User: How can a nanobody grip a mostly helical surface where small alanine and glycine residues sit beside leucines, with charged groups nearby? It has to cover nonpolar patches while leaving the charges either paired or in water. That is the problem on this target, a STAS domain-containing protein from Cellulomonas.

Target sequence: MSAHDETLDDSPGGQLLVDDADPTTLVATGEIDVFVVEGLAEHVGAPRTDTGRRLAAEGVRTVDVSGAEYVDSGFIGLVASLAAAAAPDRVRVRGASGQVSDVLTLTGLDSLVELV

Starting nanobody: EVQLVESGGGLVQTGGSLRLSCTASGSTSNTLVMGWYRQVPGTQYELVAGILILDIIEYEDSVKGRFTISRDNAKNTLYLQMNSLKPEDTGMYYCAGLYRDDPPWSWGQGTQVTVSS

Predicted starting complex, target first:
Amino acid sequence: MSAHDETLDDSPGGQLLVDDADPTTLVATGEIDVFVVEGLAEHVGAPRTDTGRRLAAEGVRTVDVSGAEYVDSGFIGLVASLAAAAAPDRVRVRGASGQVSDVLTLTGLDSLVELV
Amino acid sequence: EVQLVESGGGLVQTGGSLRLSCTASGSTSNTLVMGWYRQVPGTQYELVAGILILDIIEYEDSVKGRFTISRDNAKNTLYLQMNSLKPEDTGMYYCAGLYRDDPPWSWGQGTQVTVSS
Repeated sequence: MSAHDETLDDSPGGQLLVDDADPTTLVATGEIDVFVVEGLAEHVGAPRTDTGRRLAAEGVRTVDVSGAEYVDSGFIGLVASLAAAAAPDRVRVRGASGQVSDVLTLTGLDSLVELV
Repeated sequence: EVQLVESGGGLVQTGGSLRLSCTASGSTSNTLVMGWYRQVPGTQYELVAGILILDIIEYEDSVKGRFTISRDNAKNTLYLQMNSLKPEDTGMYYCAGLYRDDPPWSWGQGTQVTVSS
């Protein structure tokens, strides 16, 4: 039986976009995996591996993860790349909790960025 | 605190090679990031090559395939091998690092690279 309950319970996955109201802030919601990061790369017009550097050049200095439920190494690599390119300015990560906070600590990203 | 000292810059002809070295001293046991930045006159600093957390290695697009970053942890030394040099590679090259227990960034004094036609 394939026709019953055609409603999807969750959104199409995570989202990662620069905030229209505050273009210095990258906003993460939901589950951030490699496909979500690749979608951001396509939006900014850069290869995935260059996206963090591109965002830093455009002035992004805050990553809001208050709506994020899960992040993987692709997201961590993006933020690390952003932070390295922003130097000597310091990137802020806002709203980390749960799995996201654990991954920031495990990878050392919590020392590279300012947690707010 | 960490001090960084660069060496290996100089004058070289187009197509030549240079190897930059950056030796770190002080509290270096918790290195998170090390990289080479350059300043082209009239512009901001740009990351040329870096070794980031999770051993992510990044290169600026114009140097890919020509430059190689490497690290010797026993000597606390970061290297940048620069091959096939072009006049547009001319600039002041800085070593920079971020250490878990000593934010903010540590920066060297820089080493000049000049590529002549």

Advisor: Every structure and binding effect discussed here is predicted by computation, and none is measured in a laboratory. Numbering is sequential along each chain and follows no antibody scheme.

In the starting design, CDR2 lies against the target helix bearing G77, A80 and S81, while CDR3 reaches target A87, D110 and L112. The framework joins in too, with binder Y37 hydrogen bonding to the backbone of target A84. Each mutant is made from the baseline, meaning the best nanobody so far, and compared with it.

User: What does R100M in CDR3 do?

Advisor: Predicted affinity decreases sharply. Binder R100 forms a salt bridge with target D110, and with methionine there the nanobody has no reliable placement. Methionine is long and flexible but neutral, so the missing charge pair is a likely cause.

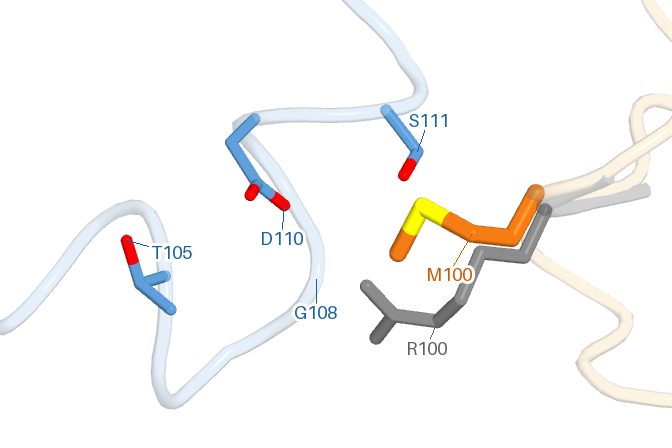
R100M is overlaid on the baseline pose near target T105, D110 and S111, with the old side chain gray, the new one orange and target residues blue. Throughout, dashed lines are the polar contacts of just the one model drawn; the text goes by what most predictions agree on, which may be fewer bonds.

User: And I53Q, in CDR2?

Advisor: This mutant scores far below the baseline. Binder I53 rests against target A80 and L109, both nonpolar. Glutamine would bring in an amide that is costly to strip of water, which may explain why the mutant has no well-defined binding mode.

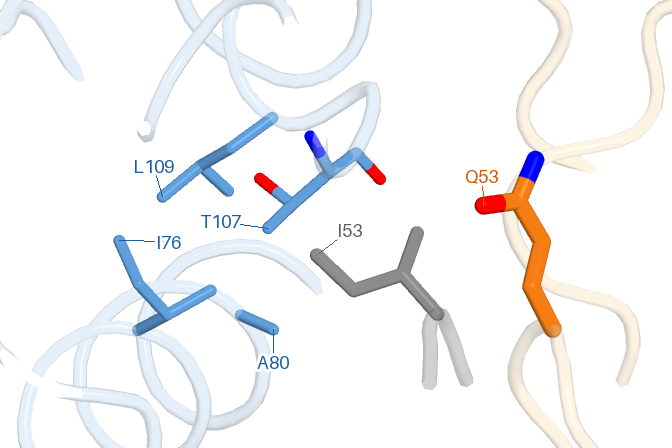
I53Q is superimposed on the baseline pose beside target I76, A80, T107 and L109.

User: How does I56T fare in the same loop?

Advisor: The modelled interaction gets weaker. Binder I56 lies over target G77, where the absence of a side chain lets it approach the helix closely. Threonine keeps the branching but is shorter and more polar, so it probably covers that spot less well. The mutant's own contacts are uncertain.

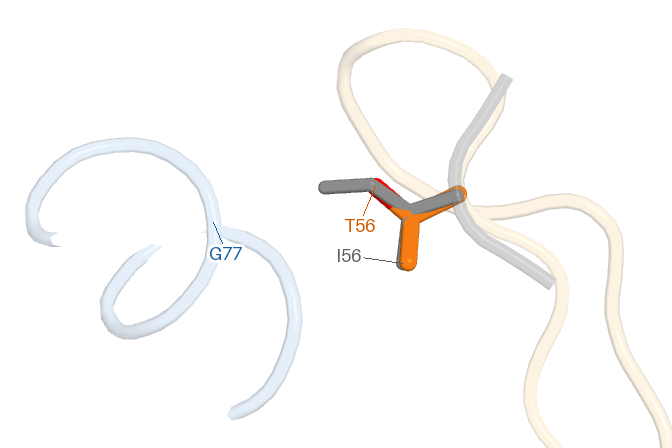
I56T appears on the baseline pose next to target G77.

User: What about an aromatic residue, with I53Y?

Advisor: There is a large decrease in predicted affinity. Isoleucine's fit against target A80 and L109 gives way to a complex with no dependable geometry. Tyrosine offers plenty of nonpolar surface, but its rigid ring and hydroxyl may be too much for this space.

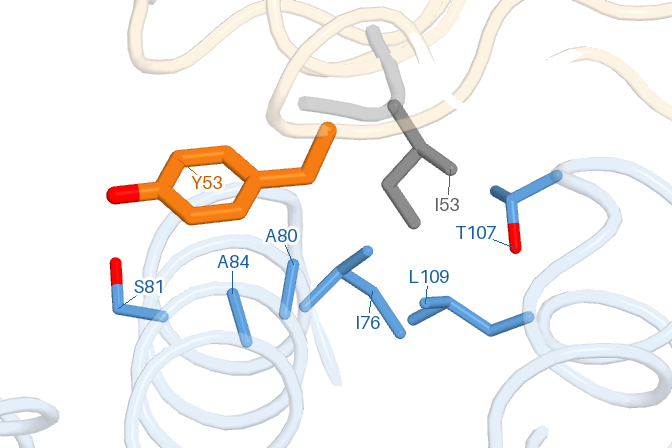
I53Y is shown among target I76, A80, S81, A84, T107 and L109.

User: What happens with L98F in CDR3?

Advisor: The mutant scores far above the starting design and becomes the baseline. Binder L98 touches only target L112, whereas F98 keeps that contact and extends to target R90 and S111. Elsewhere, binder L32 now meets target L112, and binder W105 meets target P88. The broader ring seems to fill space that leucine leaves open, helping its neighbours settle against the target.

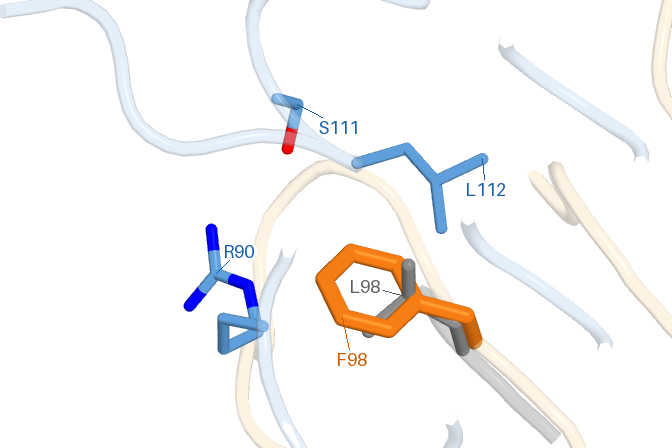
L98F is shown with target R90, S111 and L112.

User: With F98 in place, what does P103S do?

Advisor: The modelled interaction becomes much weaker. Binder P103 has no persistent contact with the target, and the serine mutant cannot be placed with confidence, so contacts do not explain the result. Proline restricts the backbone and may help hold CDR3 in shape.

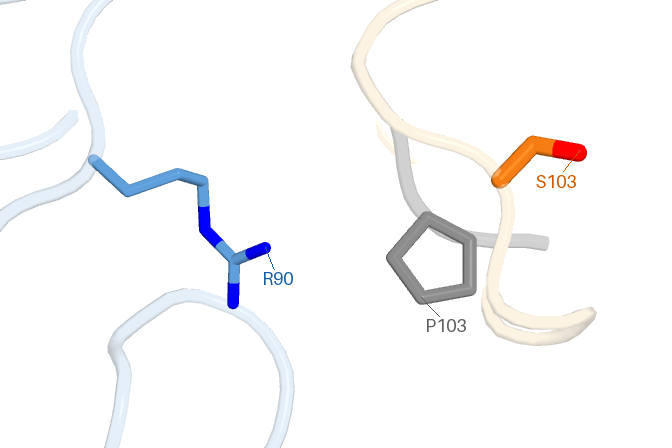
P103S is laid onto the baseline pose near target R90.

User: E58D keeps the charge in CDR2. How does it compare?

Advisor: It scores far below the baseline. Binder E58 lies against target S81 and hydrogen bonds to it, while the mutant's position is unresolved. Aspartate is one methylene shorter, which suggests that the carboxylate needs glutamate's reach.

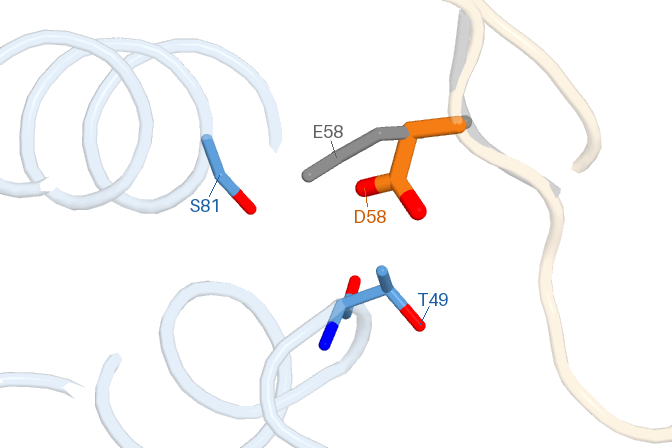
E58D is overlaid on the baseline pose with target T49 and S81.

User: What is the effect of W105Y in CDR3?

Advisor: Predicted affinity decreases steeply. Binder W105 spreads across target A84, A87, P88 and L112, and no convincing arrangement emerges with tyrosine. A single ring with a polar tip probably cannot cover this nonpolar patch as tryptophan's fused rings do.

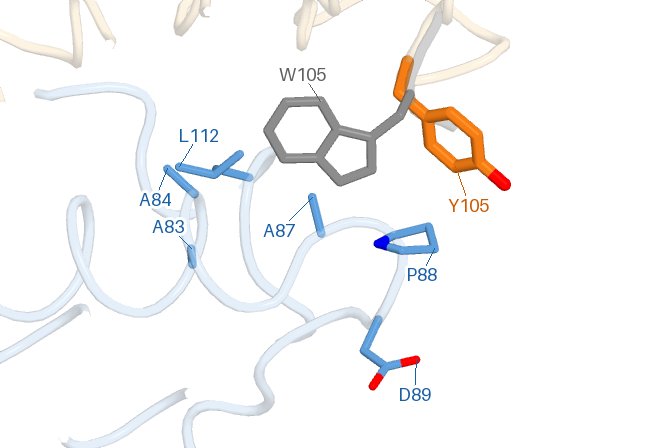
W105Y is superimposed on the baseline pose near target A84, A87, P88 and L112.

User: And an aliphatic residue there, W105I?

Advisor: This also scores far below the baseline. Isoleucine is hydrophobic, but it lacks the flat face that tryptophan presents to target A87 and P88, and the mutant's placement is unreliable. Taken with the tyrosine result, this points to a need for both size and shape.

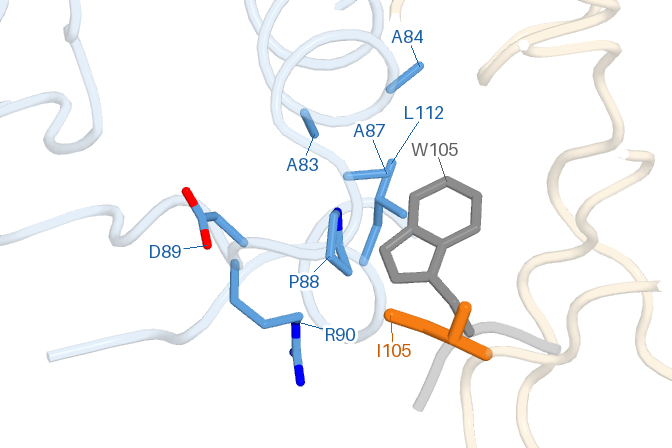
W105I appears on the baseline pose among target A84, A87, P88, R90 and L112.

User: I53L only moves a branch. What follows from that?

Advisor: Predicted affinity decreases, though less drastically than with glutamine or tyrosine. Binder L53 keeps isoleucine's contacts with target A80 and L109 and adds target L112, so the contacts alone do not account for the loss. Isoleucine's branch close to the backbone may suit the surface or the loop better. Touching more residues does not guarantee a better fit.

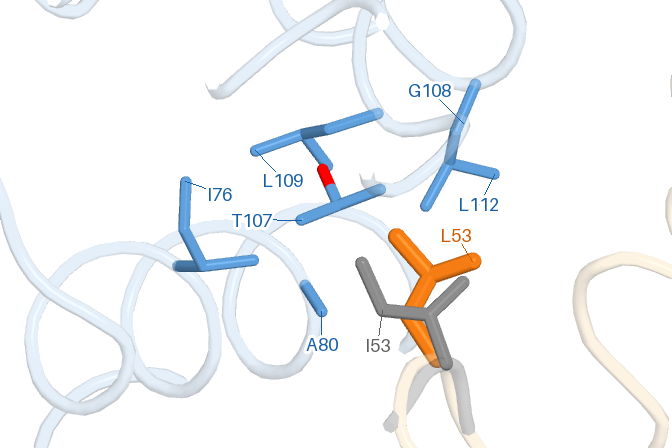
I53L is shown with target I76, A80, L109 and L112.

User: What about its CDR2 neighbour, with L52T?

Advisor: The modelled interaction gets far weaker. In the baseline, binder L52 sits against target A80 and S81, but the threonine mutant has no settled position. A shorter side chain bearing a hydroxyl probably gives up nonpolar contact with the helix.

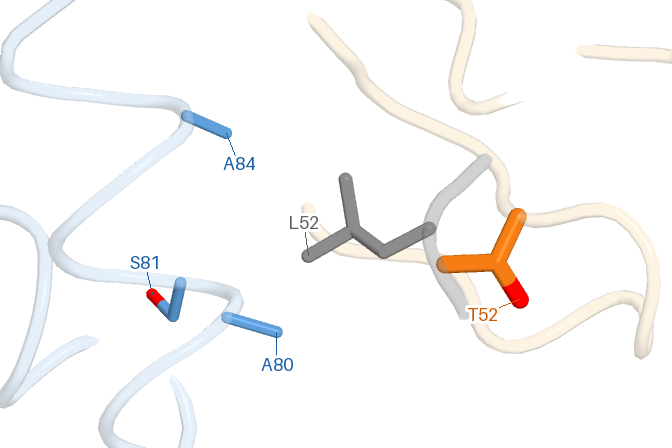
L52T is laid onto the baseline pose beside target A80, S81 and A84.

User: How does the larger L52W do?

Advisor: It scores far below the baseline. Leucine's contact with target A80 and S81 is replaced by no trustworthy arrangement. The helix may pass too close here to accommodate an indole without displacing the rest of CDR2.

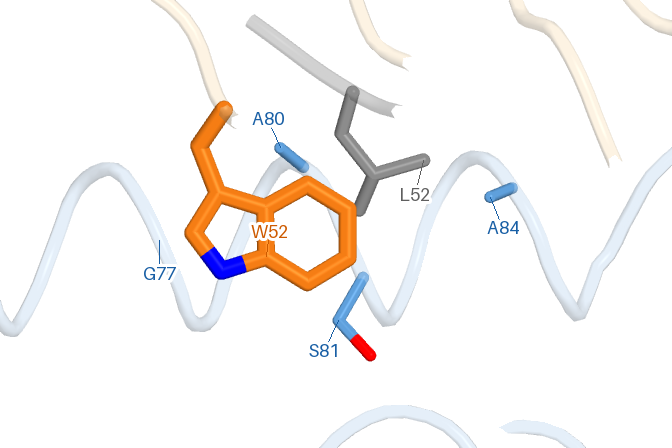
L52W is shown near target G77, A80, S81 and A84.

User: And the smaller L52A?

Advisor: Predicted affinity again decreases greatly. Binder A52 still touches target A80 but no longer reaches S81. The losses extend further, as binder F98 parts from target R90, binder W105 from target P88, and binder W107 from target A87. With smaller, polar and bulkier replacements all disfavored, leucine appears to have the size that seats the wider interface.

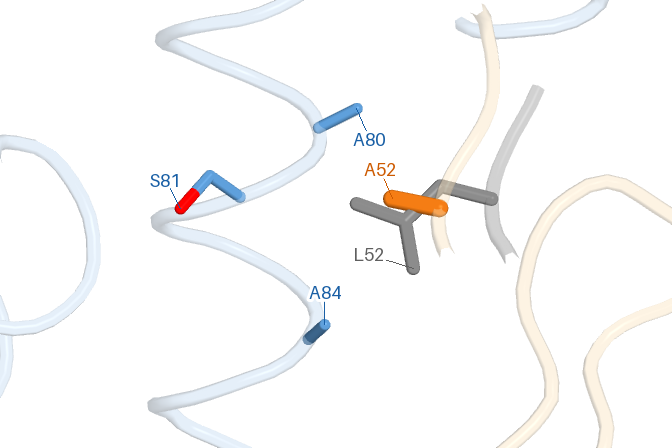
L52A is shown alongside target A80, S81 and A84.

User: What does I56Y give?

Advisor: It gives a much weaker modelled interaction. Binder I56 covers target G77, and it is unclear where the tyrosine mutant would sit. Since threonine is also disfavored, the spot over this glycine seems to suit a medium-sized, fully nonpolar side chain.

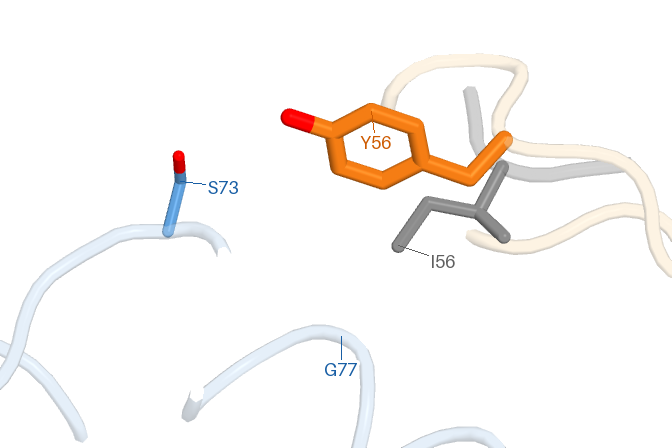
I56Y is overlaid on the baseline pose near target S73 and G77.

User: What happens with P104E in CDR3?

Advisor: Predicted affinity increases, and this mutant becomes the baseline, carrying both L98F and P104E. Neither proline nor glutamate at this position makes lasting contact with the target, so the changes appear elsewhere. The backbone of binder P103 gains a hydrogen bond to target R90, and binder E58 gains a salt bridge with target R53. Binder K64 also comes near target R53, a potentially unfavorable meeting of positive charges. The benefit is probably indirect, perhaps because replacing proline lets the loop and the whole nanobody shift a little.

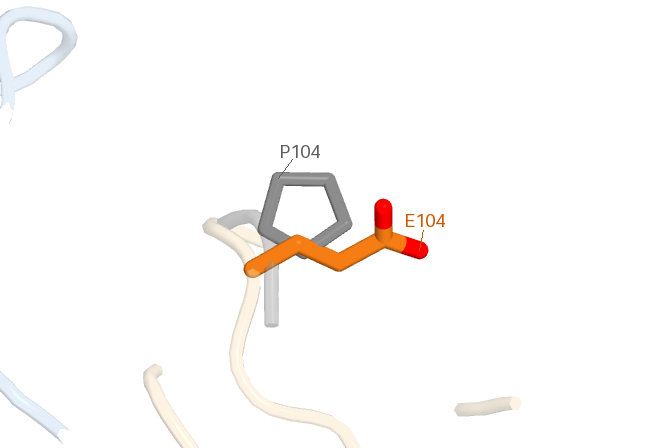
P104E is shown with no target residue close enough to be drawn.

User: If E104 stays, what does restoring leucine with F98L do?

Advisor: That mutant scores far below the baseline, so F98 stays. Binder L98 retains target L112 but gives up the ring's contacts with target R90 and S111. Binder L32 also loses target L112, and binder R100 loses a hydrogen bond to the backbone of target T105. Phenylalanine is therefore favored over leucine with either proline or glutamate at binder position 104.

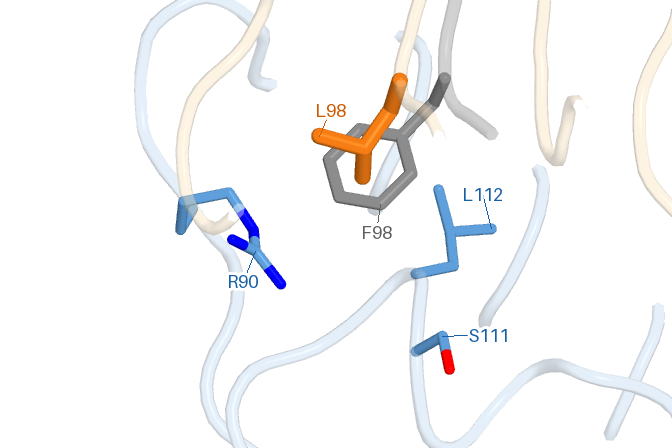
F98L is shown beside target R90, S111 and L112.

User: Which design comes out best overall?

Advisor: The nanobody with L98F and P104E does. It scores far above the starting design, and its interface is predicted with confidence.

Final sequence: EVQLVESGGGLVQTGGSLRLSCTASGSTSNTLVMGWYRQVPGTQYELVAGILILDIIEYEDSVKGRFTISRDNAKNTLYLQMNSLKPEDTGMYYCAGFYRDDPEWSWGQGTQVTVSS

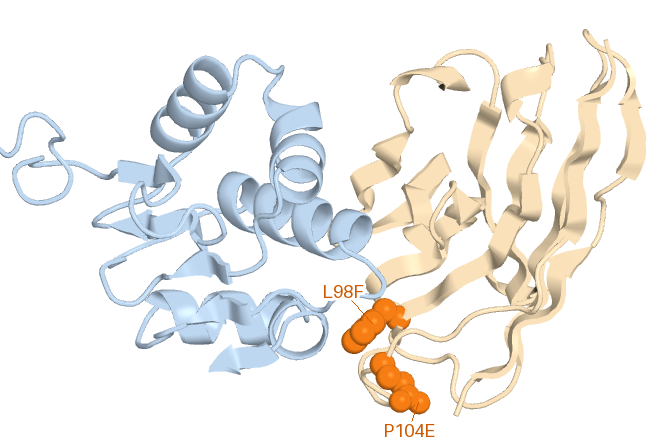
The whole final complex is shown with the target pale blue, the binder pale orange and the side chains changed by L98F and P104E as orange spheres.

User: What does this target want from a binder?

Advisor: The predictions favor nonpolar side chains sized to each part of the surface. In CDR2, that means medium aliphatic residues, with L52 against target A80, S81 and A84, I53 against target A80 and L109, and I56 over target G77. In CDR3, it means broad rings, with F98 across target R90, S111 and L112, and W105 across target A84, A87 and P88.

Around these, the predictions favor long charged side chains that can reach their partners. Binder R100 pairs with target D110, and binder E58 with target R53 and S81. Loop shape seems to matter as well, since proline is preferred to serine at binder position 103, while glutamate is preferred to proline at 104.

They argue against polar or bulky aromatic replacements at binder positions 52, 53 and 56, against shrinking binder L52, E58, F98 or W105, and against removing the charge of binder R100. Even swaps that look conservative, such as I53L and E58D, lower predicted affinity here, so length and branching deserve as much attention as chemical class.